Q: What is the target?

A: MacB, a macrolide export ATP-binding/permease protein from Actinomycetes, possibly just one domain of it.

Q: The target sequence is: MTVHPLVAREITFEYERSDRTILNGWSAEFPAGSMTGITGPSGTGKSTLLYILGLMLKPAAGEIAVEGVPVAHLHDAGRAQLRADTFGFVFQDAALDATRTVLDNVTEVALYRGQKRADLVGRAQELLERFGVDVPAHRKPGQVSGGQAQRIALCRALLNEPPIILADEPTGNLDPATSTMVVRALRDHAHAGATVIVVTHDPAVADACDIEMRLG

The starting 68-residue minibinder is: MSDPLGEIPPDVLEELRELLAEFIEEEDLDVEVTDEQIKAFWRRAQIYVPSDPESFAKDLVKYLKEQQ

Modelled complex:
Amino acid sequence: MTVHPLVAREITFEYERSDRTILNGWSAEFPAGSMTGITGPSGTGKSTLLYILGLMLKPAAGEIAVEGVPVAHLHDAGRAQLRADTFGFVFQDAALDATRTVLDNVTEVALYRGQKRADLVGRAQELLERFGVDVPAHRKPGQVSGGQAQRIALCRALLNEPPIILADEPTGNLDPATSTMVVRALRDHAHAGATVIVVTHDPAVADACDIEMRLG
Amino acid sequence: MSDPLGEIPPDVLEELRELLAEFIEEEDLDVEVTDEQIKAFWRRAQIYVPSDPESFAKDLVKYLKEQQ
């Protein structure tokens, strides 16, 4: 057994509004090949923890290591590049760029990794077809259902086959077909060798994970 | 839902407009940038782009050039 792709050591954070310490010295290792569900009641800091694991927030104390390399001393630019190189993200709000086409949304990572967009178009179109995206790839998304938006966001997260995916309530308020598709896609990615971490309230999503970690 | 990425601060938005205007003119680009595009890009860039306005502006210009 070797280095885990993502390790958190002695992480501490607290929300002022809750009057409760959410985590004090929290540690976890996230193995490759597994989908880990982080569960717990609303307001326990699940999303904040996910953003700390994704290097979007700094914890009050503790450290993160990505692929065996501590990140504590990376500057903002180094942390951003590591996110672009190593992570995929799925949020509850699909966070599509309404000013760009569906295809541009899915291939956004090309900008951040210095990749030629043309090299990614074929895979992007294959993913869009596989996940049943009804909006034409060359059009802006416009007003789409939450299910269609999340399918596009899923394609975006999977495009570069990232070794780590972080998902925050990826199936919240979705139709059953889309929910099943999203969970299956994330689990398949994990079982192909990646690390997948899902924050969720949903017991069905938690049951689909290989590992469950409860907060609160 | 909590969204710690937040909205773009007004001071940052103004700085970005100025930087973008300079980069567009320097590069002799035929692009227009709206506040809507800056704000949309800001949300995604918080994941992948350094937060300083100069780096953000350079990456947004690069992104817009690829749209041409």
């Amino acid at each position: 057994m070797t280095v885990h792709p993502l390790v958190a050591r002695e992480i501490t954070f607290e929300y002022e509004r809750s009057d409760r310490t959410i985590l004090n010295g929290w540690s976890a290792e996230f193995p490759a090949g597994s989908m880990t569900g982080i569960t717990g009641p609303s307001g326990t800091g699940k999303s904040t923890l996910l953003y700390i694991l994704g290097l979007m927030l700094k914890p009050a104390a503790g450290e993160i290591a990505v692929e065996g390399v501590p990140v504590a001393h990376l500057h903002d630019a180094g942390r951003a590049q590591l996110r672009a190189d190593t992570f995929g993200f799925v949020f509850q709000d699909a966070a599509l760029d309404a000013t760009r086409t569906v295809l541009d949304n899915v291939t956004e990572v090309a900008l951040y990794r210095g990749q030629k967009r043309a090299d990614l178009v074929g895979r992007a179109q294959e993913l869009l077809e596989r996940f049943g995206v009804d909006v034409p790839a060359h059009r802006k998304p416009g007003q789409v259902s939450g299910g269609q938006a999340q399918r596009i966001a899923l394609c975006r997260a999977l495009l570069n086959e990232p070794p780590i995916i972080l998902a925050d309530e990826p199936t919240g308020n979705l139709d059953p077909a889309t929910s099943t598709m999203v969970v299956r896609a994330l689990r398949d990615h994990a079982h192909a060798g990646a690390t997948v971490i899902v924050v969720t309230h949903d017991p069905a999503v938690a049951d689909a994970c290989d590992i469950e970690m409860r907060l609160g | 839902m909590s969204d710690p990425l937040g909205e773009i601060p007004p001071d940052v938005l103004e700085e970005l407009r100025e930087l973008l205007a300079e980069f567009i003119e320097e590069e002799d680009l035929d692009v227009e940038v709206t506040d809507e595009q800056i704000k949309a890009f800001w949300r995604r860039a918080q994941i992948y782009v350094p937060s300083d306005p100069e780096s953000f502006a350079k990456d947004l210009v690069k992104y817009l050039k690829e749209q041409q």

What is the site like?

A: It spans helices, strands and loops, mixing hydrophobic target residues such as Phe89, Phe91 and Leu111 with charged ones such as Asp97, Arg100 and Glu108. The starting binder has no reliable placement on it. All structures and outcomes here are computed, with no experimental confirmation.

Q: Call the best design so far the template. Were it to carry A45L+Y48F, in helix 2, how would it fare?

A: Neither old residue has defined contacts. The variant is predicted to do worse. It also lacks a reliable placement, so contacts cannot explain why.

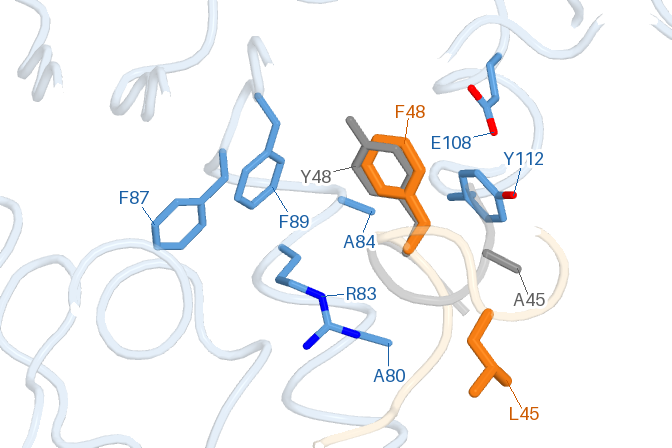
A45L+Y48F near target Phe89 and Tyr112, with old side chains gray, new ones orange and target residues blue. The close-ups each come from a single predicted structure, whose polar contacts are dashed; the text follows the consensus of the predictions, so the two can differ.

Q: Does Q37R, also in helix 2, improve binding?

A: Gln37 has no assignable partner. Predicted binding is neither better nor worse, and the placement stays uncertain.

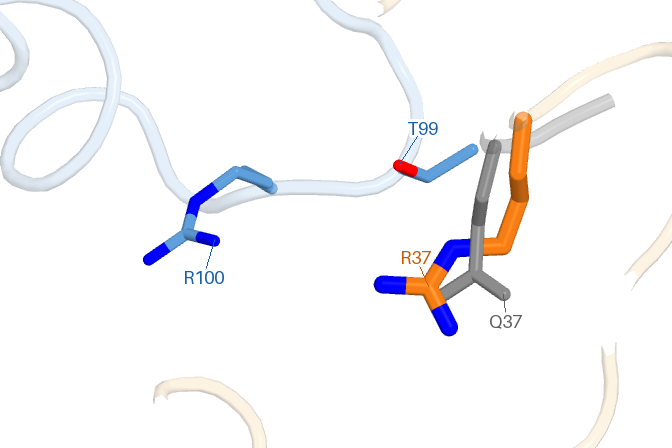
Q37R near target Thr99 and Arg100.

Q: Is Y63R+Q67N, in helix 3, an improvement or a regression?

A: Again, the old contacts are undefined. It is a predicted improvement and becomes the template. The binder now settles, with Arg63 forming a salt bridge to target Glu108, hydrogen-bonding to Tyr112 and packing against Leu111. Binder Asn67 only grazes the target, so Arg63 may matter more, though neither change is isolated.

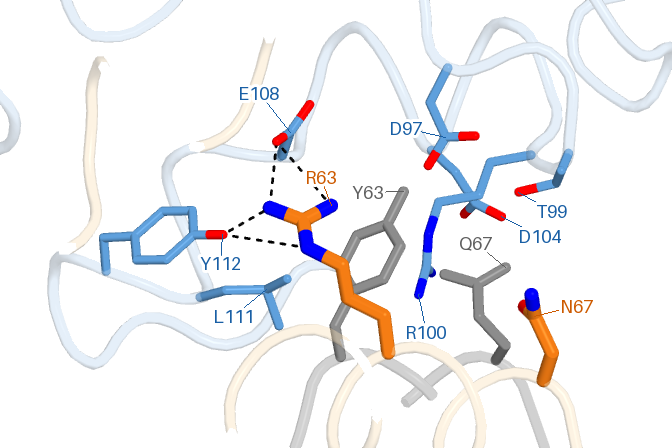
Y63R+Q67N near target Arg100, Glu108 and Tyr112.

Q: Does L5V+Q46S lose or gain affinity?

A: Loop residue Leu5 rests on target Tyr51 and Phe91, while Gln46 in helix 2 has a backbone hydrogen bond to target Arg83. Predicted affinity falls sharply, and the placement becomes uncertain. Valine may be too short to reach the rings, or serine may weaken the helix.

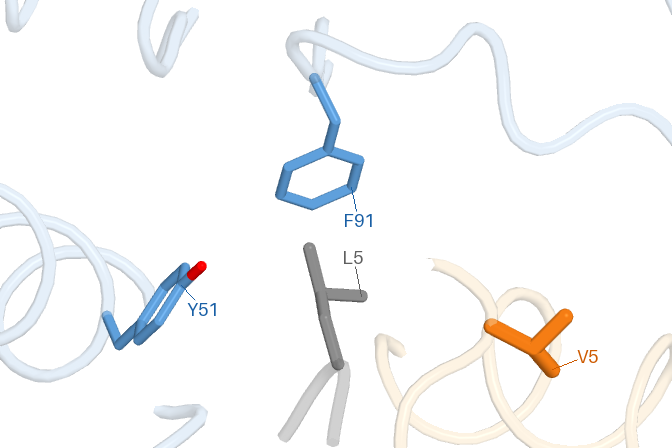
L5V laid onto the template's pose, near target Tyr51 and Phe91.

Q: How would the binder fare with Y48H+K62S?

A: Tyr48 lies against target Ala84 and Tyr112, and Lys62 in helix 3 brushes target Leu111. The prediction is far worse, with no dependable binding geometry. Smaller, more polar histidine may cover that patch poorly, but K62S could contribute.

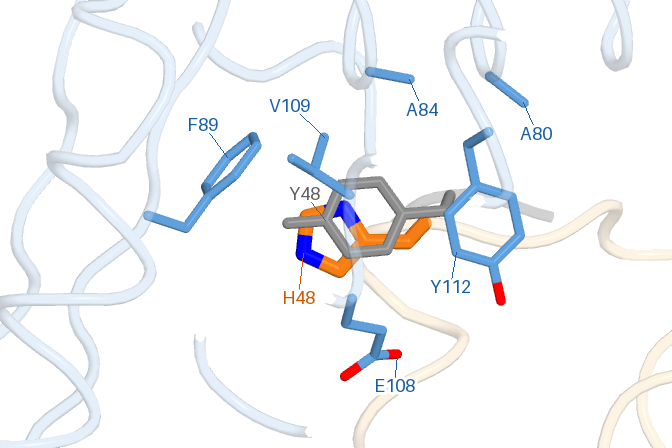
Y48H laid onto the template's pose, near target Ala84, Phe89 and Tyr112.

Q: Does D52E+E66K represent an improvement?

A: Loop residue Asp52 sits near the like-charged target Asp76, and Glu66 in helix 3 forms salt bridges with target Arg100 and Arg117. A large regression is predicted, and the binder no longer settles. Lysine facing two arginines plausibly turns attraction into repulsion, although both changes come together.

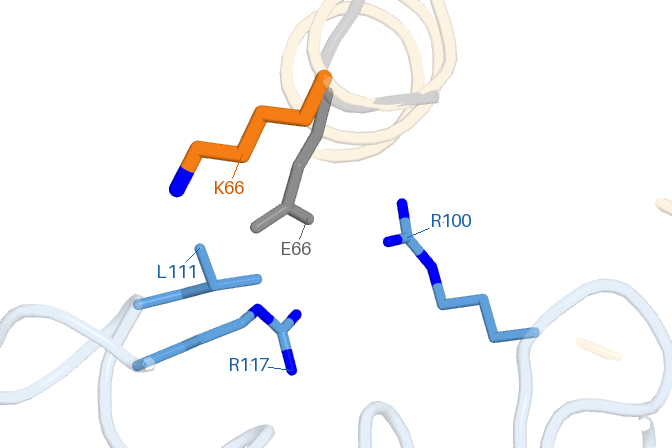
E66K laid onto the template's pose, near target Arg100 and Arg117.

Q: Is R44Y+Q46R, in helix 2, an improvement or a regression?

A: Arg44 pairs with target Asp97 and Glu108, and Gln46 has its backbone bond to target Arg83. The variant is modelled as on par, so the template stays. Tyr44 packs against target Phe91 and hydrogen-bonds to Arg156, but binder positions 46, 59 and 63 lose hydrogen bonds. Gains and losses may cancel.

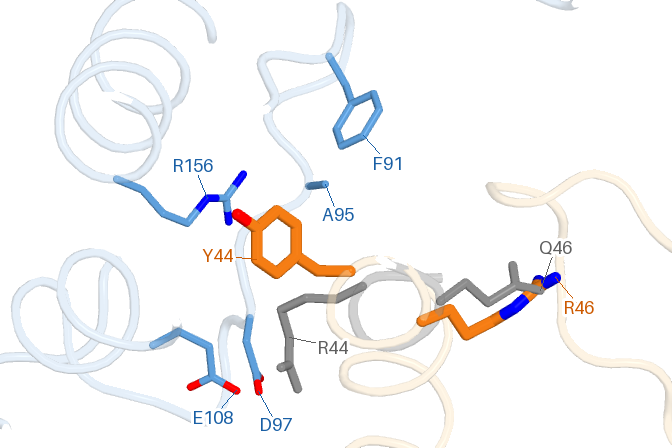
R44Y+Q46R near target Phe91, Asp97, Glu108 and Arg156.

Q: Does D59Y, in helix 3, lose or gain affinity?

A: Asp59 touches and hydrogen-bonds to target Tyr112. Predicted affinity rises greatly, and this becomes the template. Tyr59 lies against both Leu111 and Tyr112 of the target, and helix 2 gains contacts, although binder Arg63 loses its salt bridge. A ring probably suits this hydrophobic surface better than a charge.

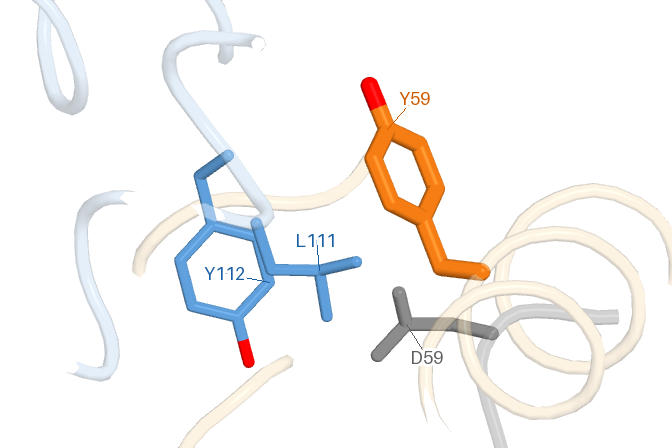
D59Y beside target Leu111 and Tyr112.

Q: Were the binder to carry S2P+R44Y, how would it fare?

A: Loop residue Ser2 has no steady partner, while Arg44 pairs with target Glu108 but sits near the positive Arg156. The prediction is better, and both changes are kept. Pro2 meets target Tyr51 and Leu57, Tyr44 hydrogen-bonds to target Arg156, and binder Arg63 regains its salt bridge. Added packing and relieved repulsion may both help, but R44Y never appears alone and its earlier pairing is neutral.

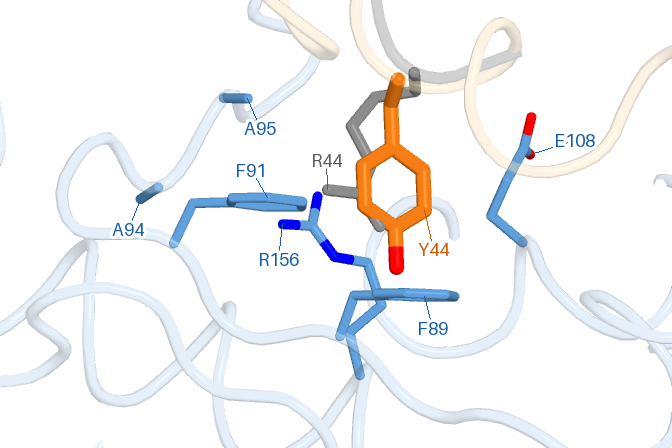
R44Y near target Phe91, Glu108 and Arg156.

Q: Does D3N+I24L improve binding?

A: Neither Asp3 in the opening loop nor Ile24 in helix 1 consistently touches the target. Predicted binding is about the same, probably because their replacements also stay out of contact.

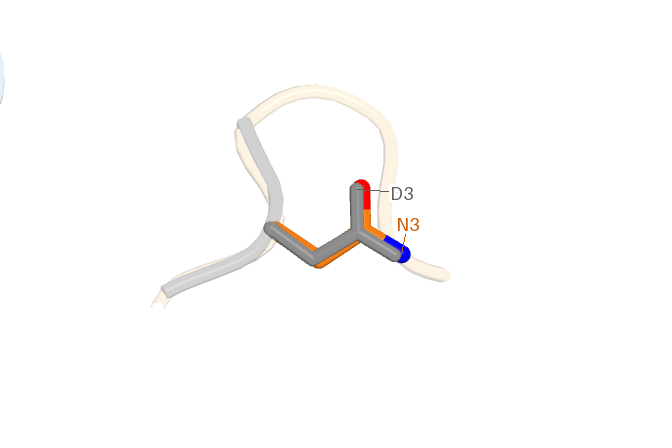
D3N, with no target residue close enough to draw.

Q: Is F41L+P50L an improvement or a regression?

A: Phe41 in helix 2 contacts target Leu111, and loop residue Pro50 rests on target Ala77 and Ala80. It is a large predicted regression. Leu41 only skims target Asp97, Leu50 shifts toward target Asp76, and binder Ser51 loses its hydrogen bonds to that aspartate. Proline may hold this loop in shape, though losing the phenylalanine could also matter.

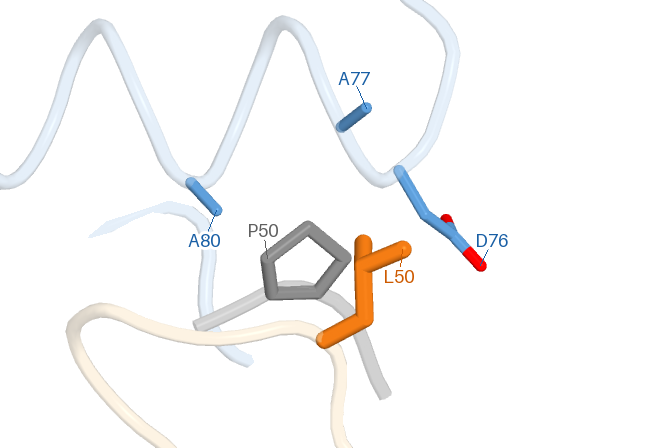
P50L near target Asp76, Ala77 and Ala80.

Q: Does Y48D+Y59E lose or gain affinity?

A: Tyr48 contacts target Arg83, Ala84, Phe89 and Tyr112, and Tyr59 covers target Leu111 and Tyr112. The predicted loss is large, leaving no reliable placement. Replacing both rings with acids probably removes packing and puts charge against hydrophobic surface.

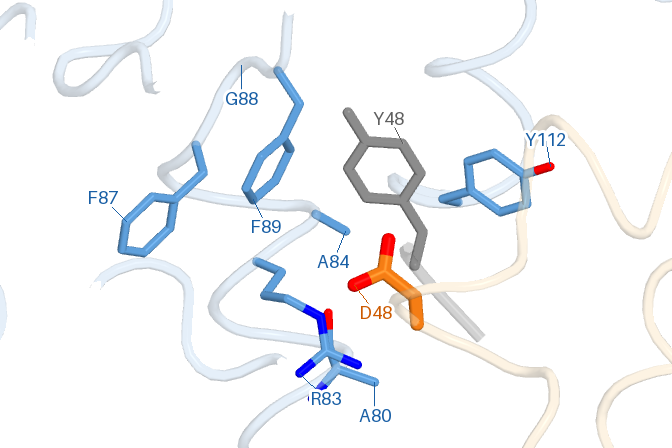
Y48D laid onto the template's pose, near target Ala84, Phe89 and Tyr112.

Q: How would E36K, in helix 2, fare?

A: Glu36 leans on target Thr99. The variant is expected to be on par with the template. Lysine keeps that contact, suggesting charge matters little here.

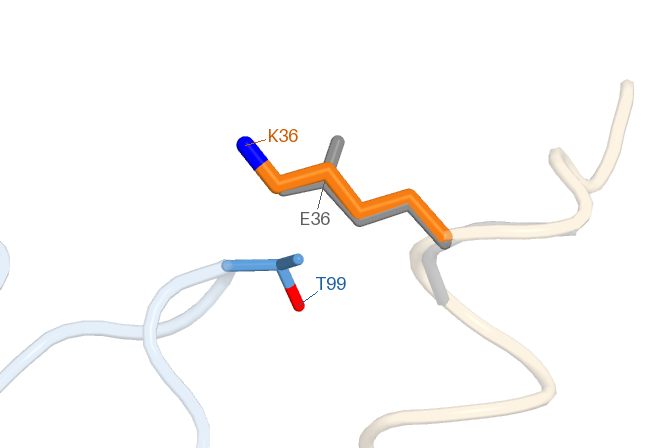
E36K beside target Thr99.

Q: Does E36R+Y48N represent an improvement?

A: Glu36 touches target Thr99, and Tyr48 fills the patch around target Phe89. A regression is predicted. Arg36 keeps its neighbour, but Asn48 no longer reaches target Arg83 or Phe89. Since position 36 tolerates lysine, the lost ring is the likelier cause.

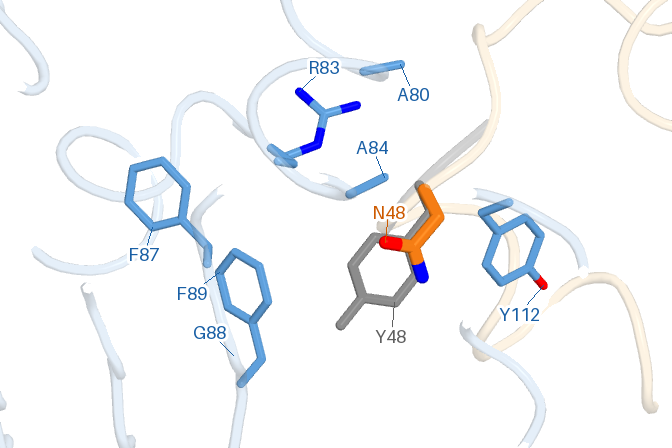
Y48N near target Arg83, Phe89 and Tyr112.

Q: Is P2V+I47L an improvement or a regression?

A: Pro2 contacts target Tyr51 and Leu57. Ile47 in helix 2 lies against target Phe89 and Phe91, with a backbone hydrogen bond to Arg83. The prediction is on par. The replacements keep these contacts, so similar hydrophobic side chains seem to serve.

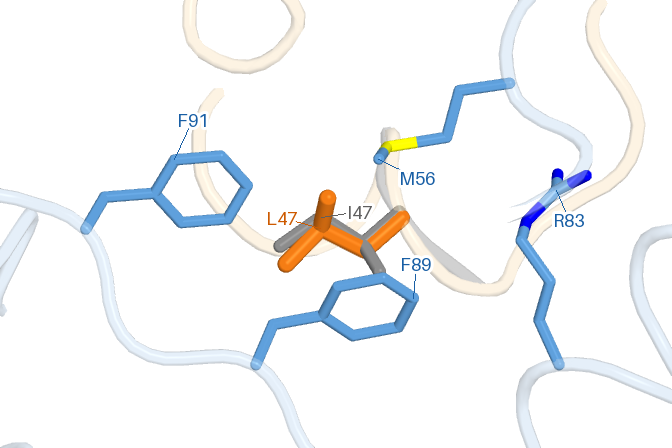
I47L near target Arg83, Phe89 and Phe91.

Q: Does Q37E lose or gain affinity?

A: Gln37 now rests on target Thr99. Neither gain nor loss is predicted. Glutamate, similar in shape, keeps the contact.

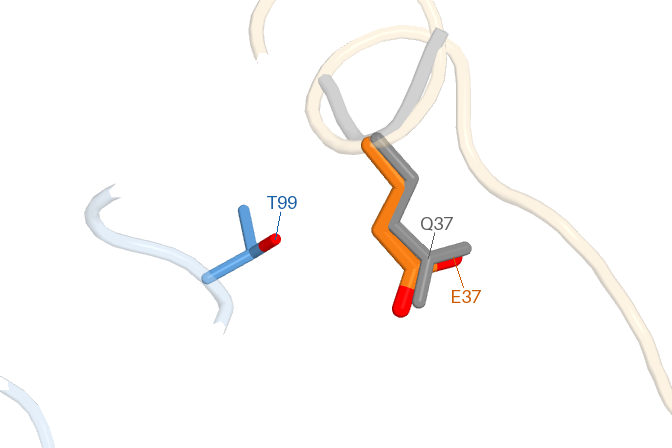
Q37E beside target Thr99.

Q: Were the binder to carry M1P+N67D, how would it fare?

A: At opposite ends of the chain, Met1 contacts target Tyr15 and Asn67 grazes target Arg100. The prediction is better, making this the template. Pro1 keeps the tyrosine contact, while Asp67 forms salt bridges with target Arg100 and Arg117. That pairing is a plausible reason, though it is not isolated.

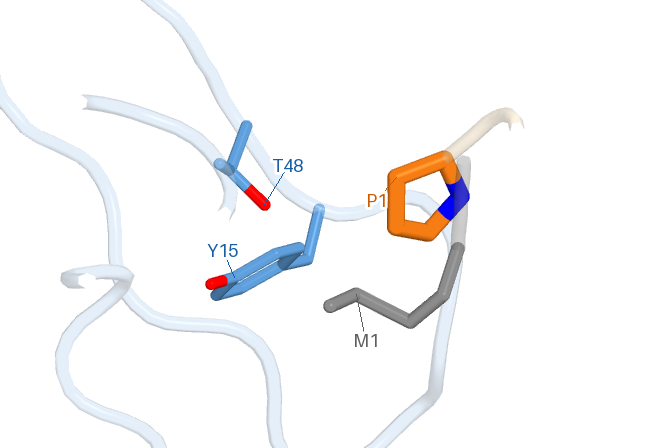
M1P near target Tyr15 and Thr48.

Q: Which design is best overall?

A: That last variant, carrying M1P+S2P+R44Y+D59Y+Y63R+Q67D relative to the start. It is predicted to bind far better, with a confidently modelled interface.

Its sequence is: PPDPLGEIPPDVLEELRELLAEFIEEEDLDVEVTDEQIKAFWRYAQIYVPSDPESFAKYLVKRLKEDQ

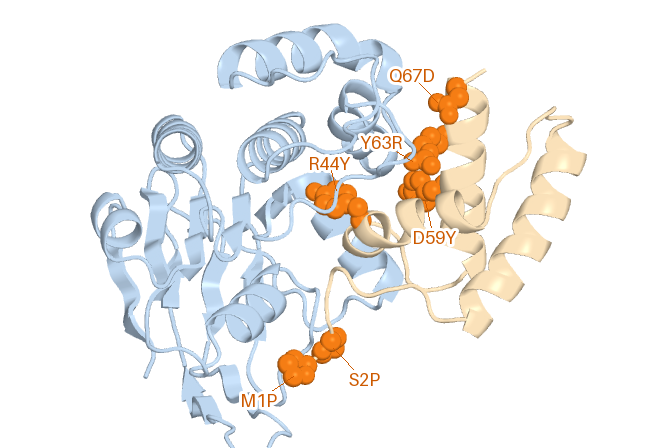
The final complex, with the target pale blue, the binder pale orange and side chains that differ from the start as orange spheres.

Q: What does this target want from a binder?

A: The predictions favor a hydrophobic centre edged by matching charges. The clearest evidence is for binder Tyr59 against target Leu111 and Tyr112. Tyrosine also appears preferred at binder position 48, since every variant replacing it fares worse, though always alongside another change. Isoleucine or leucine at 47 covers target Phe89 and Phe91.

Around that centre, with less certain individual credit, the predictions favor Tyr44 by target Arg156, Arg63 by target Asp97 and Glu108, and acids at 66 and 67 facing target Arg100 and Arg117. In the binder's loops they favor proline or valine at 2, along with Leu5 and Pro50. Positions 36 and 37 tolerate changes of charge.

They disfavor small polar or acidic residues in place of the central tyrosines, a positive charge at 66, and the paired changes that remove binder Leu5, Phe41 or Pro50.